# Editing an antibody Fv against ribosome-binding factor A

Target, ribosome-binding factor A from Fulvimarina manganoxydans: MRDDMDRIETLIRSRIEEDFTNVPIVRVDVKPDTDEDGEDILWVRVIFDGQPADLDRRAVLKSIGRLRDVLEDIDVYDFPVISFASLADVHAASSA

Starting Fv, numbered sequentially along its heavy (H:) and light (L:) chains: VH: QVQLQQWGAGLLKPSETLSLTCAVYGGSIINQFWSWIRQPPGKGLEWIGEIAGTGLTVYNPSLKSRVTISVDTSKNQFSLKLSSVTAADTAVYYCARLLSGLDEDEEDNWGQGTLVTVSS VL: DVVMTQSPLSLPVTPGEPASISCRSSQSLLDSDGKTYLDWYLQKPGQSPQLLIYLASNRYSGVPDRFSGSGSGTDFTLKISRVEAEDVGVYYCMQNLHSLITFGQGTKVEIK

Predicted structure:
Amino acid sequence: MRDDMDRIETLIRSRIEEDFTNVPIVRVDVKPDTDEDGEDILWVRVIFDGQPADLDRRAVLKSIGRLRDVLEDIDVYDFPVISFASLADVHAASSA
Amino acid sequence: QVQLQQWGAGLLKPSETLSLTCAVYGGSIINQFWSWIRQPPGKGLEWIGEIAGTGLTVYNPSLKSRVTISVDTSKNQFSLKLSSVTAADTAVYYCARLLSGLDEDEEDNWGQGTLVTVSS
Amino acid sequence: DVVMTQSPLSLPVTPGEPASISCRSSQSLLDSDGKTYLDWYLQKPGQSPQLLIYLASNRYSGVPDRFSGSGSGTDFTLKISRVEAEDVGVYYCMQNLHSLITFGQGTKVEIK
């Protein structure tokens, strides 16, 4: 587990909130891992309150590059893998 | 250089579920939007919906109650299911990657099309 | 939903003459990034649609220079400077700014 995860999580959440102003961002979960080739990755799960169509499509498309930019400023080169889940979807999954 | 190949059953009876699969060759499915688009015979193009490679879906409101688009990242494939079909669902169905407009040297890619006929 | 309206819907042409197709959107297609997300497609008989013009005015790779796109905001035009026989088919404009992607009705170009 990385010792700087609090800093990484704060940076990622801040950037996501800056880019997605049209919906409330409820939570951003970040989890370190490695891929099949042993390369370092960060699982980024963005939970938002709204409909998928409320997300800025351009911001979703740009999100990996934007996160990589801010992470590189603090010498973090783990590859961010980003997923988006609506709050309604999270509630539906927990009630099953 | 990216190629899309699609397959699935082309003849259905009313009330059955349409199921099509699109395989992506020559590129990763992740961090892209992948679309399904249909065209009834002699008519125009209708966008069905899209999926981001991590699972975010957006559907045409006229179809959303019957549509499921899914991705299987381990196979580099995405799929369409359309439930409770009627004759109005008869169309050529395409999978596609539409240009995002964000990067130079992006490709616009379409599958070969699958005619799905809903008979009586 | 963004409604895309094409004019004309049928366009008979004589080879060698110019052709022009209009497309209007019900909302601006200009994004805050300064780009205009309007694309033009040609569907030749029996084929999948193929991209001609992206971001209103850029020719896609391999598209002949007789095709040009122009316009901004809500009003767009595709021009063919000299129509060739291989240009027959149905032309569609498409907006790709919003998540609910929409096409125009199509303009059928045919030799008269």
């Amino acid at each position: 587990m990385r010792d700087d995860m609090d800093r990484i999580e704060t940076l990622i959440r801040s950037r996501i909130e800056e880019d997605f102003t049209n919906v409330p961002i409820v939570r951003v979960d970040v989890k370190p891992d490695t891929d099949e080739d042993g390369e370092d990755i960060l699982w980024v799960r963005v939970i938002f309150d709204g409909q998928p169509a409320d997300l800025d499509r351009r911001a979703v498309l740009k999100s990996i590059g934007r996160l990589r930019d801010v992470l590189e400023d603090i010498d973090v080169y783990d590859f961010p893998v980003i997923s988006f889940a609506s709050l309604a979807d999270v509630h539906a999954a927990s009630s099953a | 250089q990216v190629q899309l190949q699609q397959w699935g059953a082309g003849l259905l009876k009313p009330s059955e579920t349409l199921s099509l699969t699109c395989a992506v060759y020559g590129g990763s499915i992740i961090n892209q939007f992948w679309s399904w688009i249909r065209q009834p015979p002699g008519k125009g193009l209708e966008w069905i919906g899209e999926i981001a490679g991590t699972g975010l879906t957006v559907y045409n409101p006229s179809l959303k109650s019957r549509v499921t688009i899914s991705v299987d990242t381990s196979k580099n494939q995405f799929s369409l299911k359309l439930s409770s079909v009627t004759a109005a669902d008869t169309a050529v169905y395409y999978c596609a990657r539409l240009l995002s407009g964000l990067d130079e040297d992006e490709e616009d890619n379409w599958g070969q099309g699958t005619l799905v006929t809903v008979s009586s | 939903d963004v409604v895309m309206t094409q004019s004309p819907l049928s366009l008979p042409v004589t080879p060698g003459e110019p052709a022009s197709i209009s497309c209007r959107s019900s909302q601006s297609l200009l994004d805050s990034d300064g780009k205009t997300y309007l694309d033009w497609y040609l569907q030749k008989p029996g084929q999948s649609p193929q991209l001609l013009i992206y971001l209103a005015s850029n020719r896609y790779s391999g598209v002949p220079d007789r095709f040009s796109g122009s316009g901004s905001g809500t009003d767009f035009t595709l021009k063919i400077s000299r129509v060739e026989a291989e240009d027959v088919g149905v032309y569609y404009c498409m907006q790709n700014l919003h998540s609910l992607i929409t096409f125009g009705q199509g303009t059928k170009v045919e030799i008269k």

All structures and binding outcomes here are computer predictions, and none comes from a measurement.

## L:S99V

L:Ser99, in CDR-L3, only grazes target Ala53, Leu55 and Arg57 (residues without a chain prefix always belong to the target). As a result of L:S99V, predicted affinity decreases.

The candidate has no reliable bound pose, so there are no new contacts to explain the loss. The starting Fv remains the parent sequence.

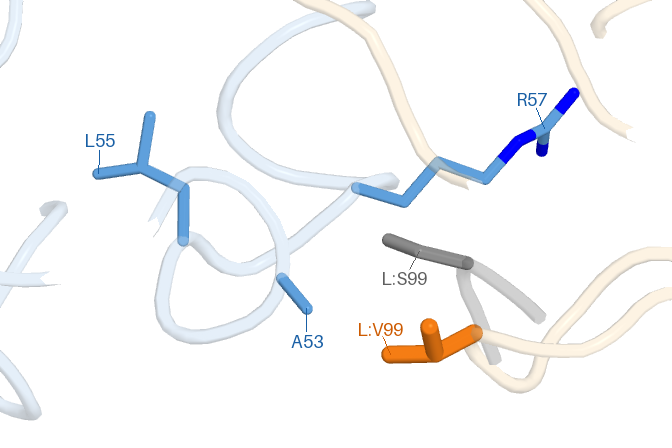
L:S99V beside target Ala53, Leu55 and Arg57, with the old side chain in gray, the new one in orange and target residues in blue. Here and below, any dashes link polar atoms that lie close in one sampled model; some don't hold up in repeat predictions, and the text doesn't count them.

## H:F33Y/H:V58I

H:Phe33, in CDR-H1, rests against Val60 and Leu61 of a target helix, while H:Val58, in CDR-H2, has no lasting contact. If H:F33Y/H:V58I is introduced, binding is expected to stay about the same.

H:Tyr33 keeps the same partners and H:Ile58 reaches Arg57. H:Asn31 picks up Phe79, and H:Leu56 trades Pro52 for Phe84. These conservative edits seem to shuffle the packing without improving it, and neither is kept.

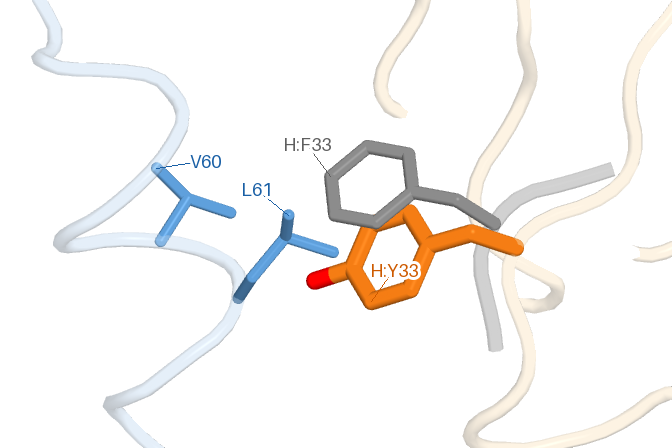
H:F33Y near target Val60 and Leu61, with the old binder superimposed on the new pose.

## H:L56I/L:N96T

H:Leu56, in CDR-H2, lies against Pro52, Leu55 and Val60. L:Asn96, in CDR-L3, hydrogen-bonds to Arg57 and, through its backbone, to both Arg57 and Arg58. Following H:L56I/L:N96T, modelled binding is reduced.

No dependable pose emerges. Both new residues branch next to the backbone, which might disturb their loops, but either could be responsible. The parent sequence stands.

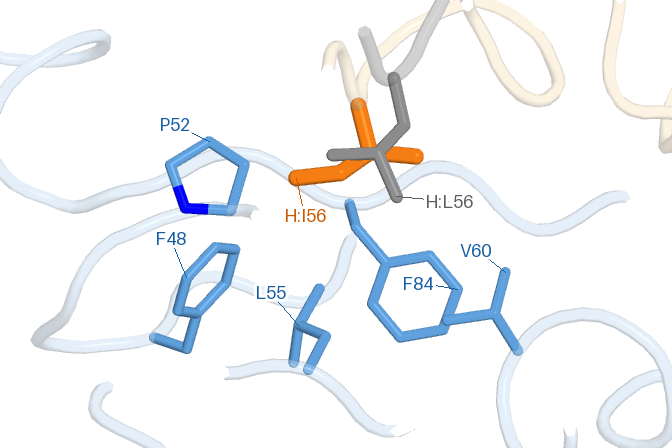
H:L56I with target Phe48, Pro52, Leu55, Val60 and Phe84.

## H:S100F

H:Ser100, in CDR-H3, contributes a backbone hydrogen bond to Arg58. Applied to the parent sequence, H:S100F strongly favors predicted binding.

H:Phe100 keeps that bond and adds packing against Arg57, Arg58 and Leu61. An aromatic ring can lie along arginine side chains while covering a leucine, which probably explains the large gain. Elsewhere, H:Leu56 exchanges Leu55 and Val60 for Phe48 and Phe84, H:Val58 meets Ala53, and L:Asp33 loses its salt bridge to Lys62. This candidate becomes the parent sequence.

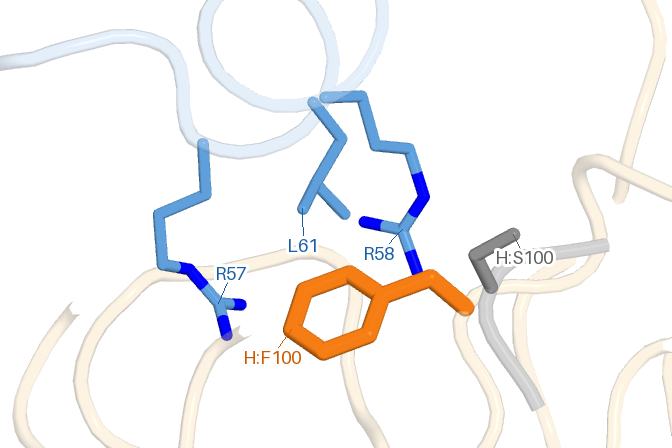
H:S100F with target Arg57, Arg58 and Leu61.

## H:F33L/H:A52F

H:Phe33 now touches Arg57, Val60 and Leu61, while H:Ala52, in CDR-H2, has no steady partner. For H:F33L/H:A52F, the model expects binding to rise.

H:Leu33 gives up Val60, but H:Phe52 covers it along with Leu61, Ile64 and Phe84, spanning helix and strand. H:Asn31 gains hydrogen bonds to the backbone of Pro80 and Ile82, and H:Leu56 regains Leu55. The H:Thr54 contact with Ser83 and a hydrogen bond from L:Asn96 to Arg57 are lost. Filling a hydrophobic patch is a plausible reason for the gain, though the edits are not separated here. Both are carried forward.

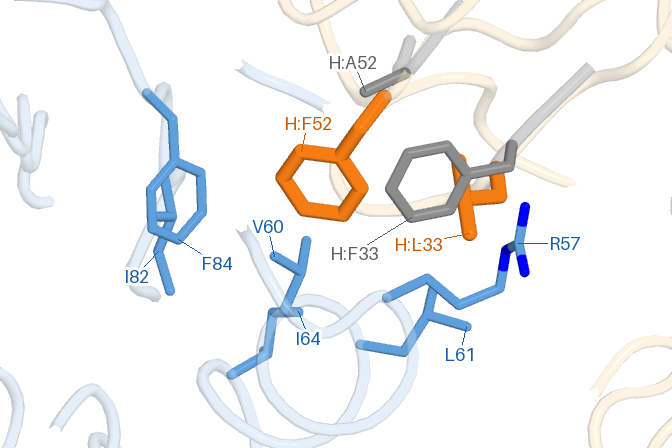
H:F33L/H:A52F among target Arg57, Val60, Leu61, Ile64, Ile82 and Phe84.

## H:L33F/L:L97I

H:Leu33 contacts Arg57 and Leu61, and L:Leu97, in CDR-L3, just brushes Arg57 and Arg58. The H:L33F/L:L97I mutant should, by prediction, bind about as well as the parent sequence.

H:Phe33 recovers Val60, while H:Phe52 loses Leu61 and Ile64, so the two rings may be competing for one surface. H:Thr54 gains Ser83 and a hydrogen bond to the Ile82 backbone, and L:Ile97 only skims Arg58. The edits are set aside.

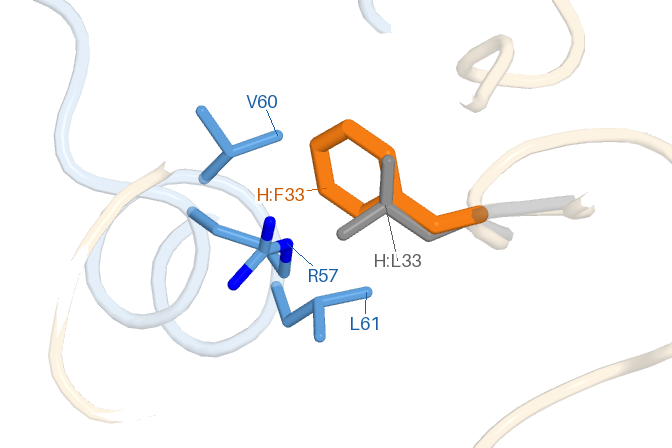
H:L33F next to target Arg57, Val60 and Leu61.

## H:F100L

H:Phe100 sits against Arg57, Arg58 and Leu61, with its backbone bonded to Arg58. As a result of H:F100L, computed affinity decreases.

H:Leu100 retains everything except the Arg57 contact. Hydrophobicity alone seems insufficient here, and engaging both arginines is likely what counts. The parent sequence keeps H:Phe100.

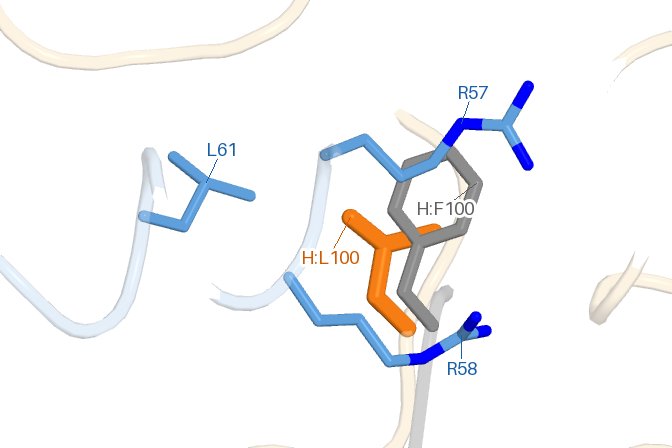
H:F100L beside target Arg57, Arg58 and Leu61.

## H:F52V/H:T57M

H:Phe52 covers Val60, Leu61, Ile64 and Phe84, whereas H:Thr57, also in CDR-H2, hardly reaches Pro52. If H:F52V/H:T57M is introduced, binding is predicted to weaken.

H:Val52 touches only Val60, and H:Met57 stays peripheral. H:Asn31 loses its bonds to Pro80 and Ile82, and H:Leu56 loses Phe48, although H:Thr54 now bonds to the Ile82 backbone. Valine is probably too small for the patch, but a cost from methionine cannot be excluded. Neither edit is kept.

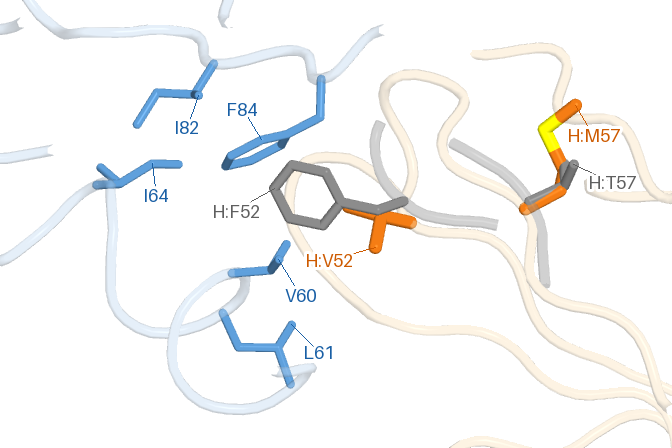
H:F52V/H:T57M with target Val60, Leu61, Ile64, Ile82 and Phe84.

## H:L33E/H:F100E

H:Leu33 and H:Phe100 both contact Arg57 and Leu61, and H:Phe100 also engages Arg58. Following H:L33E/H:F100E, predicted binding is essentially unaltered.

H:Glu100 forms salt bridges with both arginines and keeps the backbone bond and the Leu61 contact, while H:Glu33 touches only Leu61. H:Phe52 gains Arg57 and H:Thr54 gains Ile82 and Phe84, but H:Asn31 loses Ile64 and its bonds to Pro80 and Ile82. Charge pairing may be standing in for aromatic packing, which fits the idea that H:100 should engage both arginines. The parent sequence is unchanged.

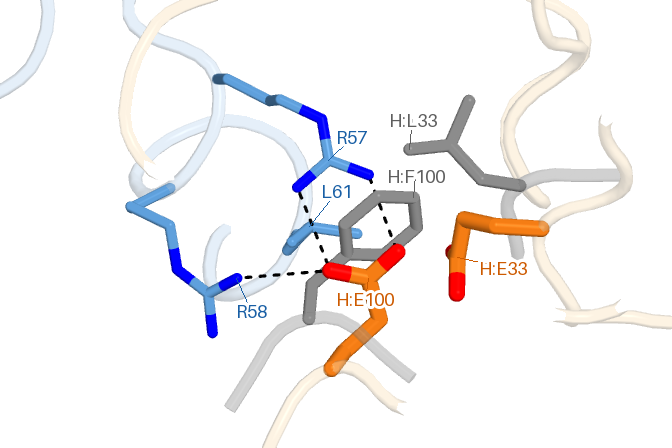
H:L33E/H:F100E near target Arg57, Arg58 and Leu61.

## H:L33P

H:Leu33 again starts out against Arg57 and Leu61. Applied to the parent sequence, H:L33P disfavors modelled binding.

H:Pro33 keeps only Leu61, H:Asn31 loses its bonds to Pro80 and Ile82, and H:Phe52 trades Ile64 for Arg57. L:Asn96 gains a hydrogen bond to Arg57, and L:Ser99 one to the Ala53 backbone. The glutamate pair suffers similar losses at no net predicted cost, so proline's rigid backbone, which lacks an amide hydrogen, may be an added burden on CDR-H1. The edit is dropped.

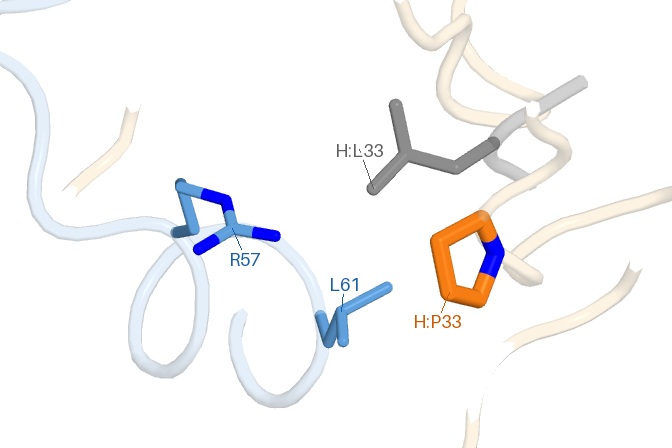
H:L33P with target Arg57 and Leu61.

## L:H98K/L:S99I

L:His98 and L:Ser99, in CDR-L3, both hydrogen-bond to Arg57 through their backbones. For L:H98K/L:S99I, the model expects binding to hold.

Both bonds survive, as backbone interactions often do when side chains change, and L:Ile99 adds a contact with Ala53. The earlier valine result therefore implies no general ban on branched hydrophobic residues at L:99, although the background differs. The parent sequence stays as it is.

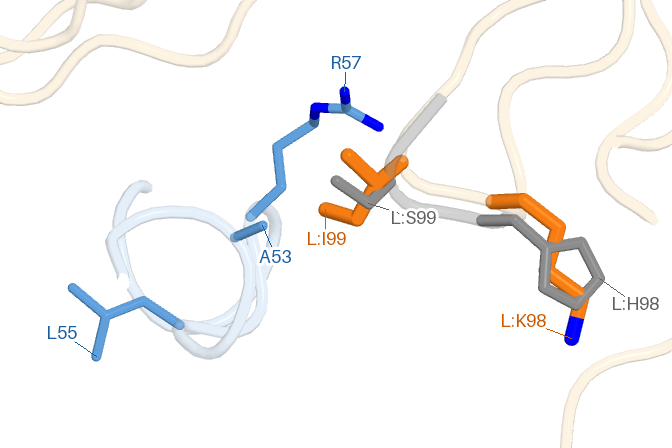
L:H98K/L:S99I beside target Ala53, Leu55 and Arg57.

## H:L33F/H:T54K

H:Leu33 lies on Arg57 and Leu61, and H:Thr54, in CDR-H2, has no persistent contact. The H:L33F/H:T54K mutant is predicted to bind more tightly than the parent sequence.

H:Phe33 adds Val60 and H:Glu50 now packs against Arg57, while H:Phe52 again lets go of Leu61 and Ile64. H:Lys54 finds no steady partner, so the contacts do not really explain the gain. Since H:L33F is neutral alongside L:L97I, the lysine may contribute, perhaps through long-range attraction to this acidic target, but neither edit is tested alone. Both enter the parent sequence.

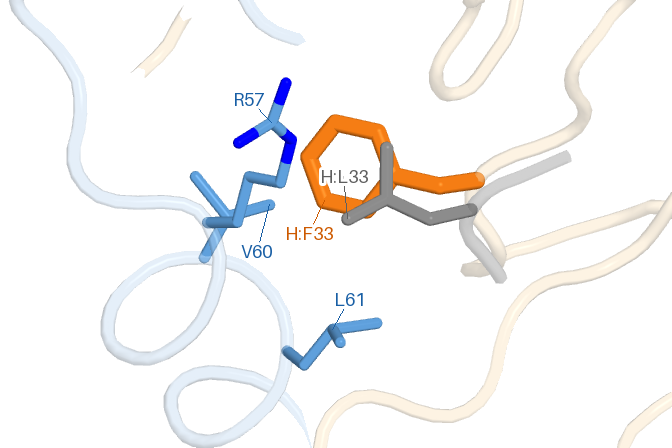
H:L33F against target Arg57, Val60 and Leu61.

## H:L56I/L:N96F

H:Leu56 nestles among Phe48, Pro52, Leu55 and Phe84, and L:Asn96 hydrogen-bonds to Arg58 through both backbone and side chain. As a result of H:L56I/L:N96F, predicted affinity decreases.

H:Ile56 keeps the same neighbors, but L:Phe96 replaces the hydrogen bonds with simple packing on Arg58. H:Phe100 loses its packing on that arginine, while H:Phe52 regains Ile64. The lost polar bonds look the likelier cause, but both candidates that replace L:Asn96 also carry H:L56I, so the blame cannot be separated. Neither edit is carried forward.

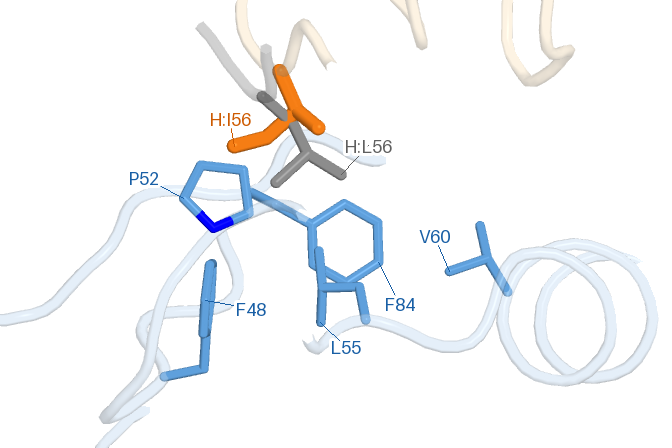
H:L56I among target Phe48, Pro52, Leu55, Val60 and Phe84.

## H:E50D

H:Glu50, in CDR-H2, packs against Arg57 and forms a salt bridge with it. If H:E50D is introduced, binding is expected to stay about the same.

The shorter H:Asp50 loses the packing but keeps the salt bridge, suggesting that charge matters more than length here. The parent sequence retains glutamate.

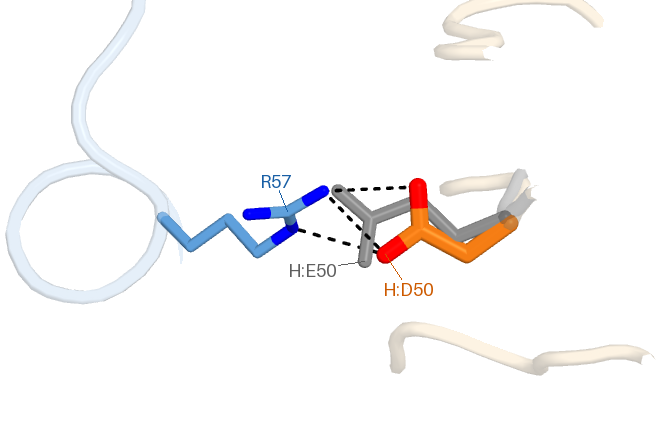
H:E50D next to target Arg57.

## H:F100W

H:Phe100 contacts Arg57, Arg58 and Leu61 and makes its backbone bond to Arg58. Following H:F100W, computed binding is about level with the parent sequence.

H:Trp100 reproduces all these interactions. The larger ring apparently fits but finds nothing more to grip, and the edit is not adopted.

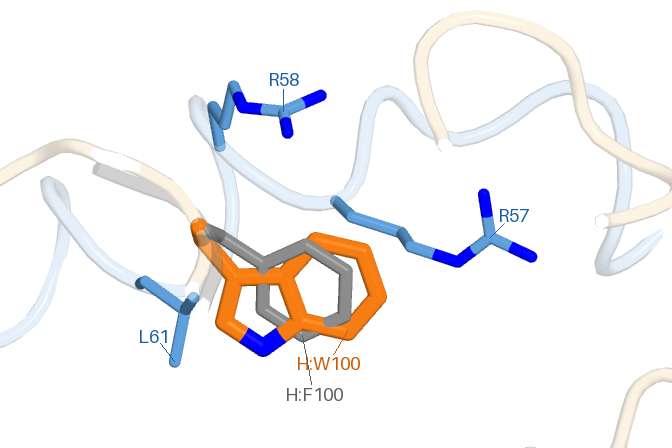
H:F100W with target Arg57, Arg58 and Leu61.

## What the predictions favor for this target

The best design comes from the H:L33F/H:T54K candidate and differs from the start by H:A52F/H:T54K/H:S100F, with H:33 back at its original phenylalanine. Its interface is modelled with confidence, and it is predicted to bind far better than the starting Fv.

Final sequence: VH: QVQLQQWGAGLLKPSETLSLTCAVYGGSIINQFWSWIRQPPGKGLEWIGEIFGKGLTVYNPSLKSRVTISVDTSKNQFSLKLSSVTAADTAVYYCARLLFGLDEDEEDNWGQGTLVTVSS VL: DVVMTQSPLSLPVTPGEPASISCRSSQSLLDSDGKTYLDWYLQKPGQSPQLLIYLASNRYSGVPDRFSGSGSGTDFTLKISRVEAEDVGVYYCMQNLHSLITFGQGTKVEIK

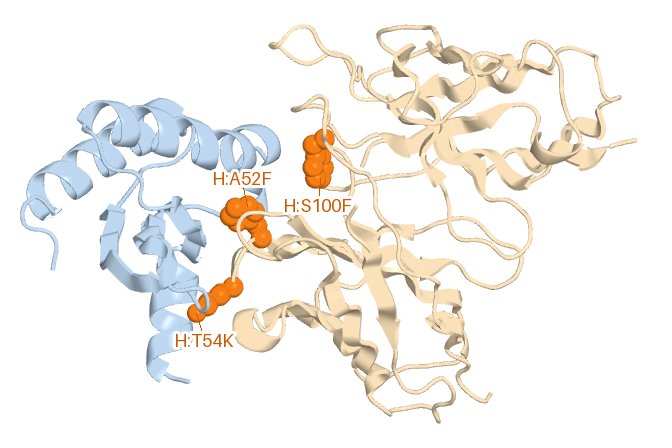
The whole final complex, with the target in pale blue, the binder in pale orange and side chains that differ from the start as orange spheres.

The predictions favor surrounding target Arg57 and Arg58. H:100 does best with a side chain that engages both and also covers Leu61: phenylalanine or tryptophan, with glutamate comparable when paired with H:Glu33. Either acidic residue at H:50 supplies the salt bridge to Arg57. CDR-L3 adds hydrogen bonds from L:Asn96 and from the backbone at L:98 and L:99, where the side chains appear to matter less.

The neighboring hydrophobic surface suits bulky nonpolar residues. H:Phe52 bridges Val60 and Phe84, phenylalanine or leucine at H:33 covers Leu61, H:Leu56 fills the space by Phe48, Pro52, Leu55 and Phe84, and H:Leu102 lies along Arg58, Leu61 and Lys62. At the edge, H:Asn31 bonds to the backbone of Pro80 and Ile82. H:Lys54 is worth keeping, though its role is unexplained.

The predictions argue against serine or leucine at H:100, proline at H:33 and, in the starting background, valine at L:99. On the weaker evidence of paired edits, they also discourage shrinking H:Phe52 and replacing L:Asn96 together with H:Leu56.